# Side-chain replacements in a minibinder against a Jannaschia DUF2383 protein

The target was a DUF2383 domain-containing protein from unclassified Jannaschia.

Target sequence: MATPAVSALHSVNSAINDVLSGYETLKDRAQSEILGIARDLDALHRQHAAAIQARLAAHGEATDDGSVRGTVNKAATTLRDWVGSLDADALSFVRMGEEMLLGVYDSALKNWDAADGPEDRALVAEQHAELDARVKALPKS

Starting binder sequence: SEEFEESLAEIRRAARDTLEFYRKNGHAAGAVMVVQMLFSLLARQSSPEERERVEREYEEFVREVKEIRAAQ

A model of the two together, with the target as the first chain:
């Protein structure tokens, strides 16, 4: 039976895993400047996901890779051997994706009573603040 | 061209599936990144007229993504 805290942790975990799958695809096409940005955000996301998954495990919850990965994989298989690599365009894709992920954090925190799993809420709020700062520091496209 | 039309149709389908998933599940950032990449790559291989069509569909996709996010 999912508590609000467990439900929020699952939502954030699923969203992070989706973003990580997107970075796997994007890194195949991005040029060197964007690759550095993508690697840094990928590392941050992996750190955040690991912390969320540890909390889910403490709650006795298995982590769900979900249908999000199926959707991303389906979209990725439409890739053809197309010429060219991504440059400034890739930065705008990264910014939009990260803003969408921040939106998931926002929704989770907005609906999360601070008295319900305060350690878990604090973790998610800290991750949100770290990600928000990183996204605001991205180069202008 | 037939190659262009097939590619655009495929991307359009992926975009539609991504939007549907996003509406249902509340997240799709990675899928959105991939669909944007597909639009961009197709646009680069397209004639000026074809590119204009790709860009219109891309803008429409982005607009729908923003609508879904705002509704959450």
């Amino acid at each position: 039976m999912a508590t609000p805290a467990v439900s929020a942790l699952h939502s954030v975990n699923s969203a992070i895993n989706d973003v990580l799958s997107g970075y796997e695809t994007l890194k195949d096409r991005a040029q060197s400047e964007i690759l550095g940005i993508a690697r840094d955000l990928d590392a941050l996301h992996r750190q955040h996901a690991a912390a969320i998954q540890a909390r889910l495990a403490a709650h006795g919850e298995a982590t769900d890779d979900g249908s999000v990965r199926g959707t991303v994989n389906k979209a990725a298989t439409t890739l053809r051997d197309w010429v060219g690599s991504l440059d400034a365009d890739a930065l705008s894709f990264v910014r939009m994706g990260e803003e969408m992920l921040l939106g998931v954090y926002d929704s989770a925190l907005k609906n999360w009573d601070a008295a319900d799993g305060p350690e878990d809420r604090a973790l998610v709020a800290e991750q949100h603040a770290e990600l928000d700062a990183r996204v605001k520091a991205l180069p202008k496209s | 061209s037939e190659e262009f039309e097939e590619s655009l149709a495929e991307i359009r389908r992926a975009a539609r599936d991504t939007l549907e998933f996003y509406r249902k599940n509340g997240h799709a950032a990675g899928a959105v990144m991939v669909v944007q990449m597909l639009f961009s790559l197709l646009a680069r291989q397209s004639s000026p007229e074809e590119r204009e069509r790709v860009e219109r569909e891309y803008e429409e996709f982005v607009r729908e993504v923003k609508e879904i996010r705002a509704a959450q």

All structures and outcomes reflect a computational model's view of the interface, and none was measured in a laboratory.

## Round 1: V32R

The V32R variant was set against the starting design, and its predicted binding was far inferior. In the binder's second helix, V32 had packed against target M100. Arginine kept that contact, but binder Y22 lost its own with M100, and binder M33 and M37 lost target G97 and L86. A long, charged side chain probably disturbed this nonpolar patch more than new polar contacts from the first helix could offset. The starting design remained the working design.

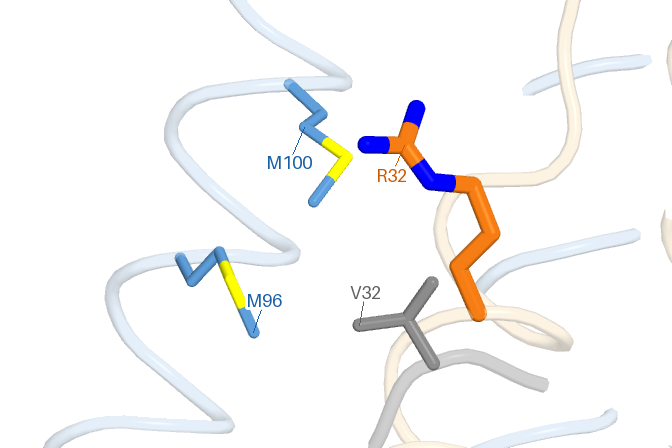
V32R near target M96 and M100, with the old side chain in gray, the new one in orange and target residues in blue. Throughout, dashed lines are the polar contacts of just the one model drawn; the text follows the consensus of the predictions, so the two can differ.

## Round 2: R44F

Of the working design and the R44F variant, the better predicted binder was the working design, by a wide margin. Late in the second helix, R44 had hydrogen-bonded to the backbone of target S85 and formed salt bridges with target D87 and D89. Phenylalanine only rested against target G84. An aromatic ring appeared poorly suited to this polar, acidic loop, and R44 was retained.

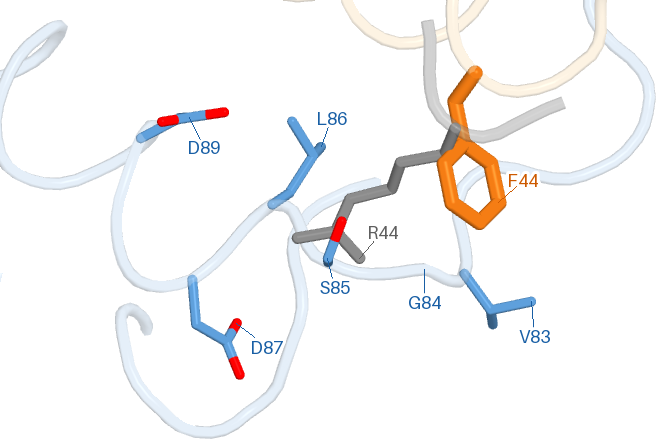
R44F beside target G84, S85, D87 and D89.

## Round 3: S7K

S7K was evaluated for its effect on binding, and the prediction was favorable. This first-helix position packed against target W82 both before and after. Lysine's long aliphatic stem could cover more of a tryptophan ring than serine can, although the contacts showed no new partner to explain the gain. S7K entered the working design.

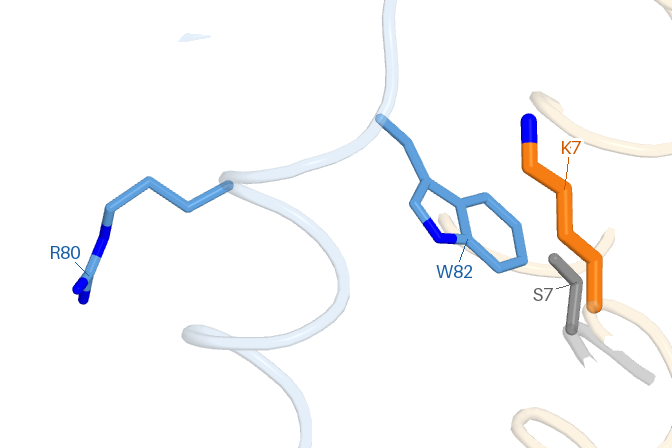
S7K with target R80 and W82.

## Round 4: L38N and L42N

With L38N and L42N on the binder, predicted binding was flat relative to the working design. In the second helix, L38 had packed against target T78, L79 and W82, and L42 against W82. N38 lost W82 but kept the others, adding hydrogen bonds to T78 and the backbone of target A75, while N42 still touched W82. The polar bonds may have compensated for reduced hydrophobic packing. Neither replacement was kept.

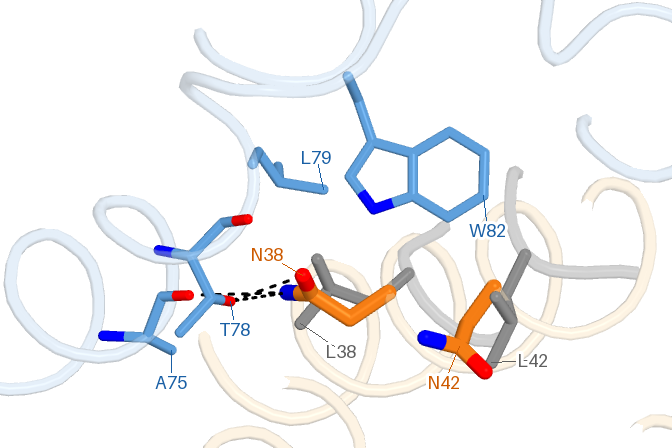
L38N and L42N near target A75, T78, L79 and W82.

## Round 5: D17H and A29R

Applied together, D17H and A29R were predicted to be highly detrimental to binding. D17, in the first helix, had formed a salt bridge with target K74. A29, at the start of the second, had sat against target V19, G97 and M100. The variant could not be placed reliably on the target. Crowding by arginine in an alanine-sized space was a plausible cause, but the pair could not separate this from loss of the salt bridge. Both were discarded.

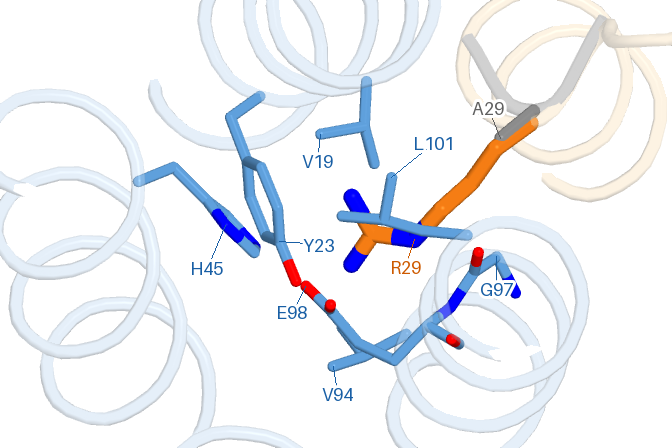
A29R, with the variant overlaid on the earlier design's pose, near target V19, Y23, V94 and G97.

## Round 6: K7F and A31S

Carrying K7F and A31S, the binder was expected to attach about as firmly as the working design. F7 kept lysine's contact with target W82 and also reached T78 and L79. In the second helix, A31 had only grazed target T71 and V72, whereas S31 hydrogen-bonded to the backbone of target R69. Binder I11, V34 and M37, however, lost target W82, A75 and T25, respectively. Gains and losses apparently balanced, and the pair was not adopted.

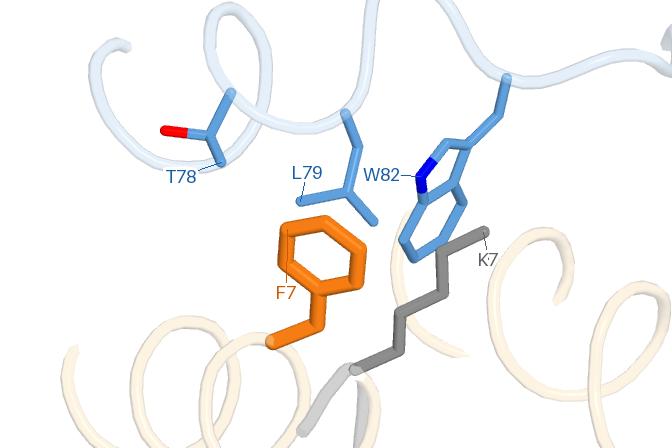
K7F with target T78, L79 and W82.

## Round 7: V65I

The V65I variant was compared with the working design, and their predicted binding was indistinguishable. In the third helix, V65 had touched target M96 and M100, while isoleucine touched only M100. The flexible methionines seemed to tolerate either branched side chain, and valine stayed.

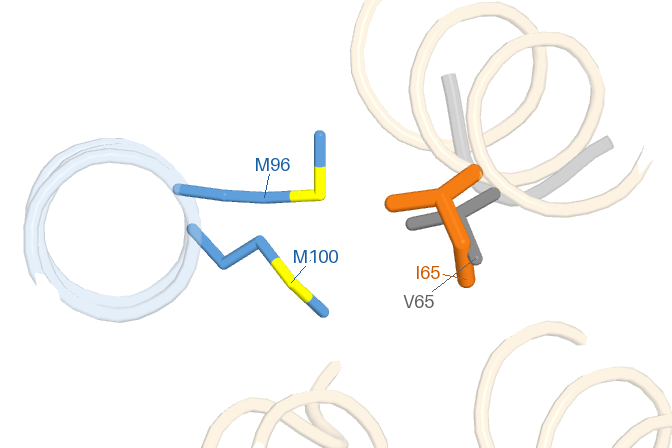
V65I beside target M96 and M100.

## Round 8: L38V and R44Q

Between the working design and the variant with L38V and R44Q, neither emerged as the better predicted binder. The shorter V38 kept target T78 and L79 but no longer reached W82. Q44 made only marginal contact with target S85, giving up arginine's hydrogen bond to that backbone and its salt bridge with target D87. This suggested that the salt bridge was dispensable, and that the setback with R44F owed more to introducing the ring than to removing the charge. The working design was unchanged.

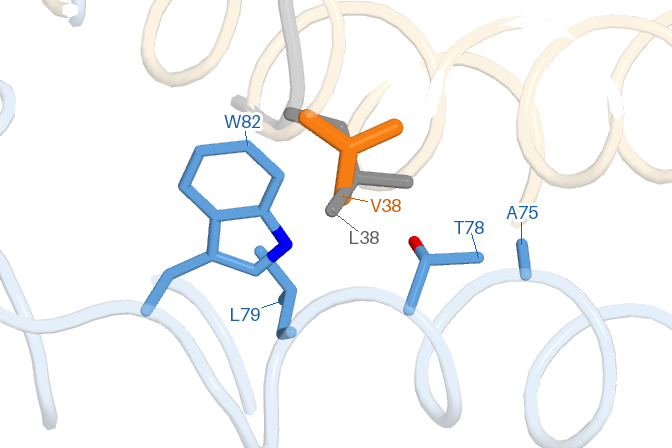
L38V near target A75, T78, L79 and W82.

## Round 9: A28Y and A29V

A28Y and A29V were assessed together, and the predicted effect on binding was strongly unfavorable. In the loop before the second helix, A28 had scarcely met target M100, while Y28 made a backbone hydrogen bond to target D18. V29 also bonded to D18 through its backbone and kept alanine's packing on target V19, G97 and M100. Binder V62 lost target M96, but the contacts did not account for so large a decline. Added bulk at either position may have strained the fit, and neither replacement was retained.

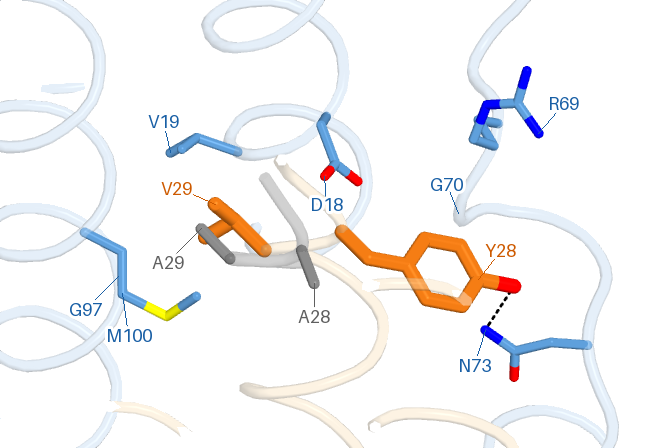
A28Y and A29V near target D18, V19, G97 and M100.

## Round 10: V34I and Y58H

With V34I and Y58H, predicted binding rose above that of the working design. In the second helix, V34 had packed against target T25 and A75, and isoleucine extended this to G22 and A76. In the third helix, Y58 had only brushed target S92 and F93, whereas histidine packed against F93. Binder M37 lost F93, and binder L41 lost target W82. Fuller packing among small target residues and closer contact with the F93 ring could each have helped. Both replacements were carried forward.

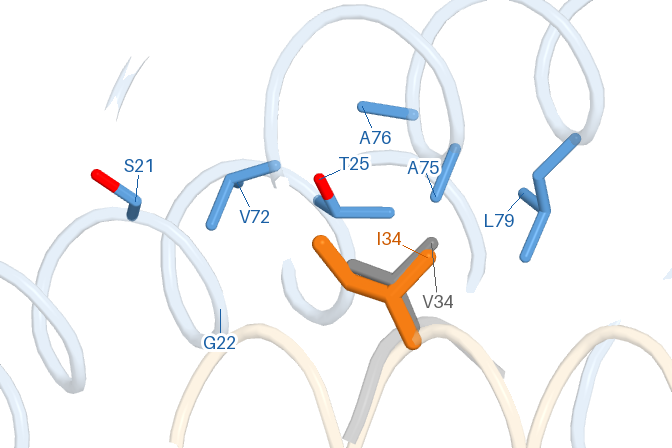
V34I among target G22, T25, A75 and A76.

## Round 11: H27Y and A28G

Applied to the working design, H27Y and A28G were predicted to benefit binding. In the loop, H27 had packed against target S14 and A15, and the larger tyrosine also reached D18. Position 28 barely met target D18 and M100 as either alanine or glycine. Nearby, binder A31 gained target V72, while binder A29 lost target V19. Tyrosine may have covered more of the target helix while glycine eased the turn, but their effects were not isolated. Both joined the working design.

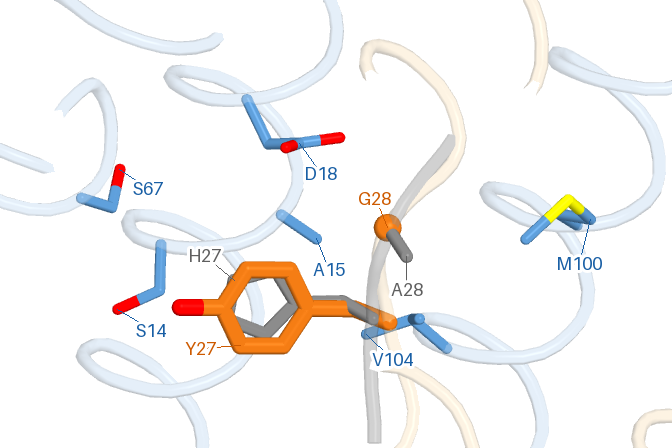
H27Y and A28G near target S14, A15, D18 and M100.

## Round 12: A29G and I34T

With A29G and I34T in place, the binder was expected to hold the target with roughly equal firmness. G29 kept the backbone hydrogen bond to target D18 but lost alanine's packing on G97 and M100. T34 retained target A75 and A76, lost G22, T25 and L79, and hydrogen-bonded to N73. That bond, with a new one from the backbone of binder A31 to target D18, may have offset the thinner packing. The pair was not kept.

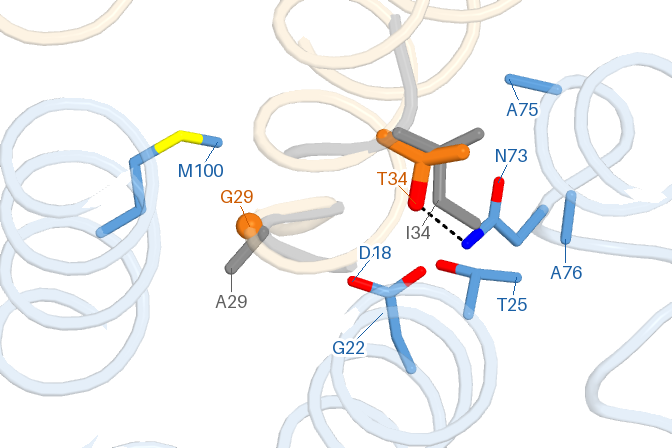
A29G and I34T near target D18, N73, A75, A76 and M100.

## Round 13: V62I

Set against the working design, the V62I variant showed essentially the same predicted binding. Both side chains packed against target M96 from the third helix. The extra carbon found no new partner, which probably explained the lack of change, and V62 remained.

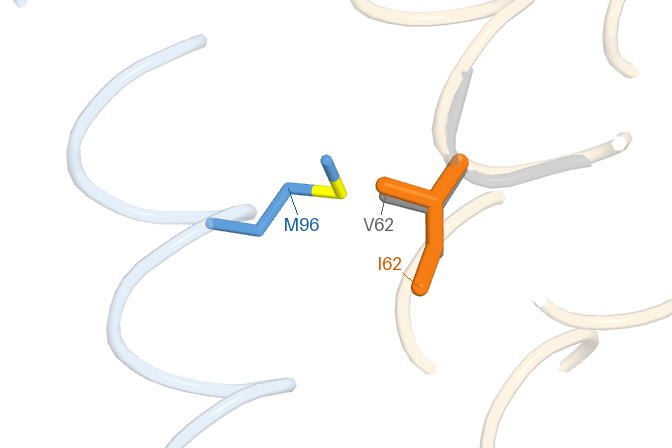
V62I beside target M96.

## Round 14: A29E and Q45M

Of the working design and the variant with A29E and Q45M, the former was predicted to bind far better. The variant adopted a different pose. E29 lost the backbone hydrogen bond to target D18 and the packing on G97, lying instead against M100 and V104. Late in the second helix, Q45 had been at the fringe of target V83, whereas M45 packed on W82. A larger, acidic side chain near target D18 may have displaced the binder, though a role for Q45M could not be excluded. Both were dropped.

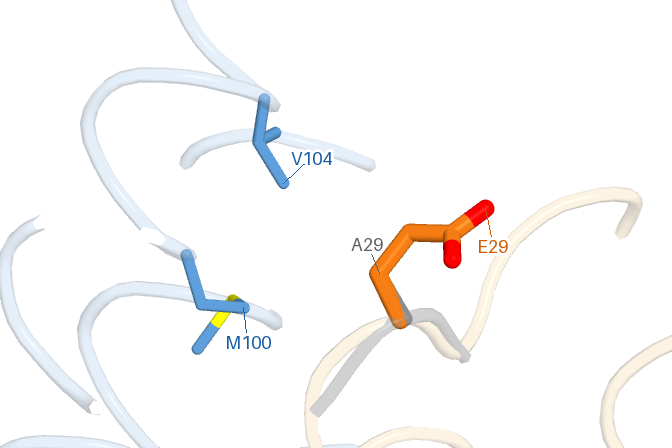
A29E near target M100 and V104, with the old binder overlaid on the new pose.

## Round 15: D17Q and M33E

D17Q and M33E were evaluated as a pair, and the predicted effect was severely unfavorable. D17 by now made only slight contact with target T71, while M33, in the second helix, packed against target Y23 and G97. No dependable pose emerged for the variant. Placing a carboxylate in methionine's largely nonpolar site seemed the likelier cause, although neither replacement was tested alone. The working design stood.

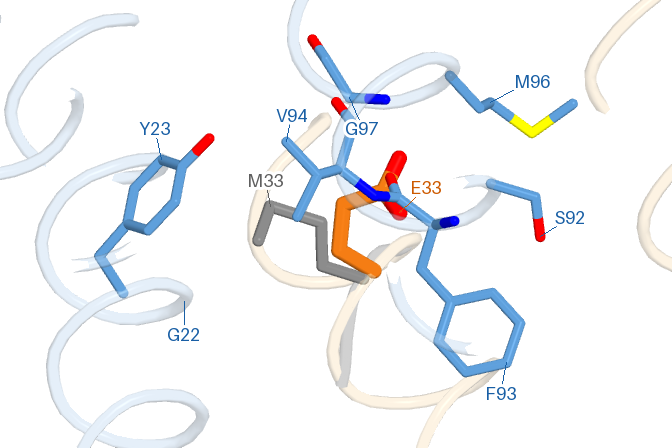
M33E, with the variant overlaid on the earlier design's pose, near target Y23, F93, V94 and G97.

## Round 16: A29R

With A29R alone on the binder, predicted binding fell far below that of the working design. Alanine had packed against target G97 and M100, with its backbone bonded to target D18, whereas the arginine variant had no reliable pose. A29R was therefore sufficient to disrupt the modelled complex without D17H, probably because the site lacked room. Alanine was retained.

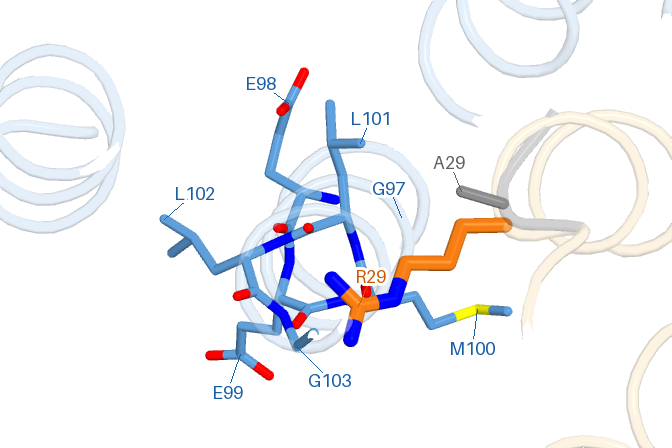
A29R, with the variant overlaid on the earlier design's pose, near target G97, E98, M100 and L101.

## Final design and the target's preferences

The best design came from round 11 and carried S7K, H27Y, A28G, V34I and Y58H. Its interface was modelled with confidence, and its predicted binding was far better than that of the starting design.

Final binder sequence: SEEFEEKLAEIRRAARDTLEFYRKNGYGAGAVMIVQMLFSLLARQSSPEERERVEREHEEFVREVKEIRAAQ

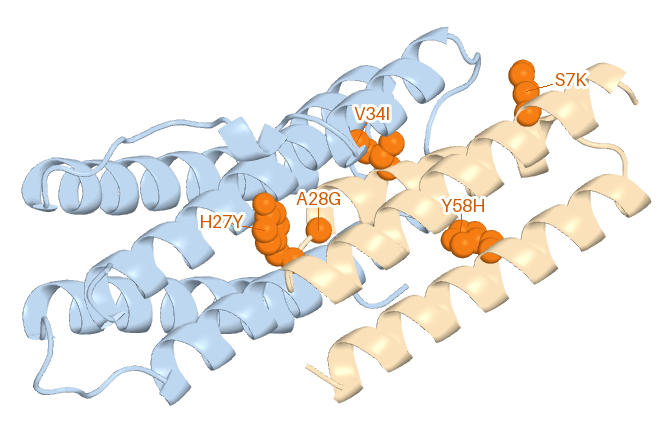
The final complex, with the target in pale blue, the binder in pale orange and side chains that differ from the start as orange spheres.

The predictions favored a largely nonpolar second helix at the center of the interface. Binder V32 lay on target M96 and M100, M33 on Y23 and G97, and I34 among G22, T25, A75, A76 and L79. Binder M37, L38 and L41 extended this packing toward target L79, W82 and L86. At the start of that helix, the backbones of binder A29 and G30 bonded to target D18, and position 29 favored a very small side chain. Alanine or glycine was tolerated, whereas every variant with valine, glutamate or arginine there fared far worse.

Around this core, the predictions favored lysine over serine at binder position 7, against target W82. They also favored Y27 paired with G28 beside target S14, A15 and D18, and H58 against target F93, in combination with I34. Within the pairs tested, positions 34, 38 and 42 accepted smaller polar residues, and position 44 accepted glutamine. Isoleucine at 62 or 65 added nothing. The changes to avoid were bulk at position 29, arginine at 32, phenylalanine at 44 and, less certainly, an acidic residue at 33 or a large one at 28.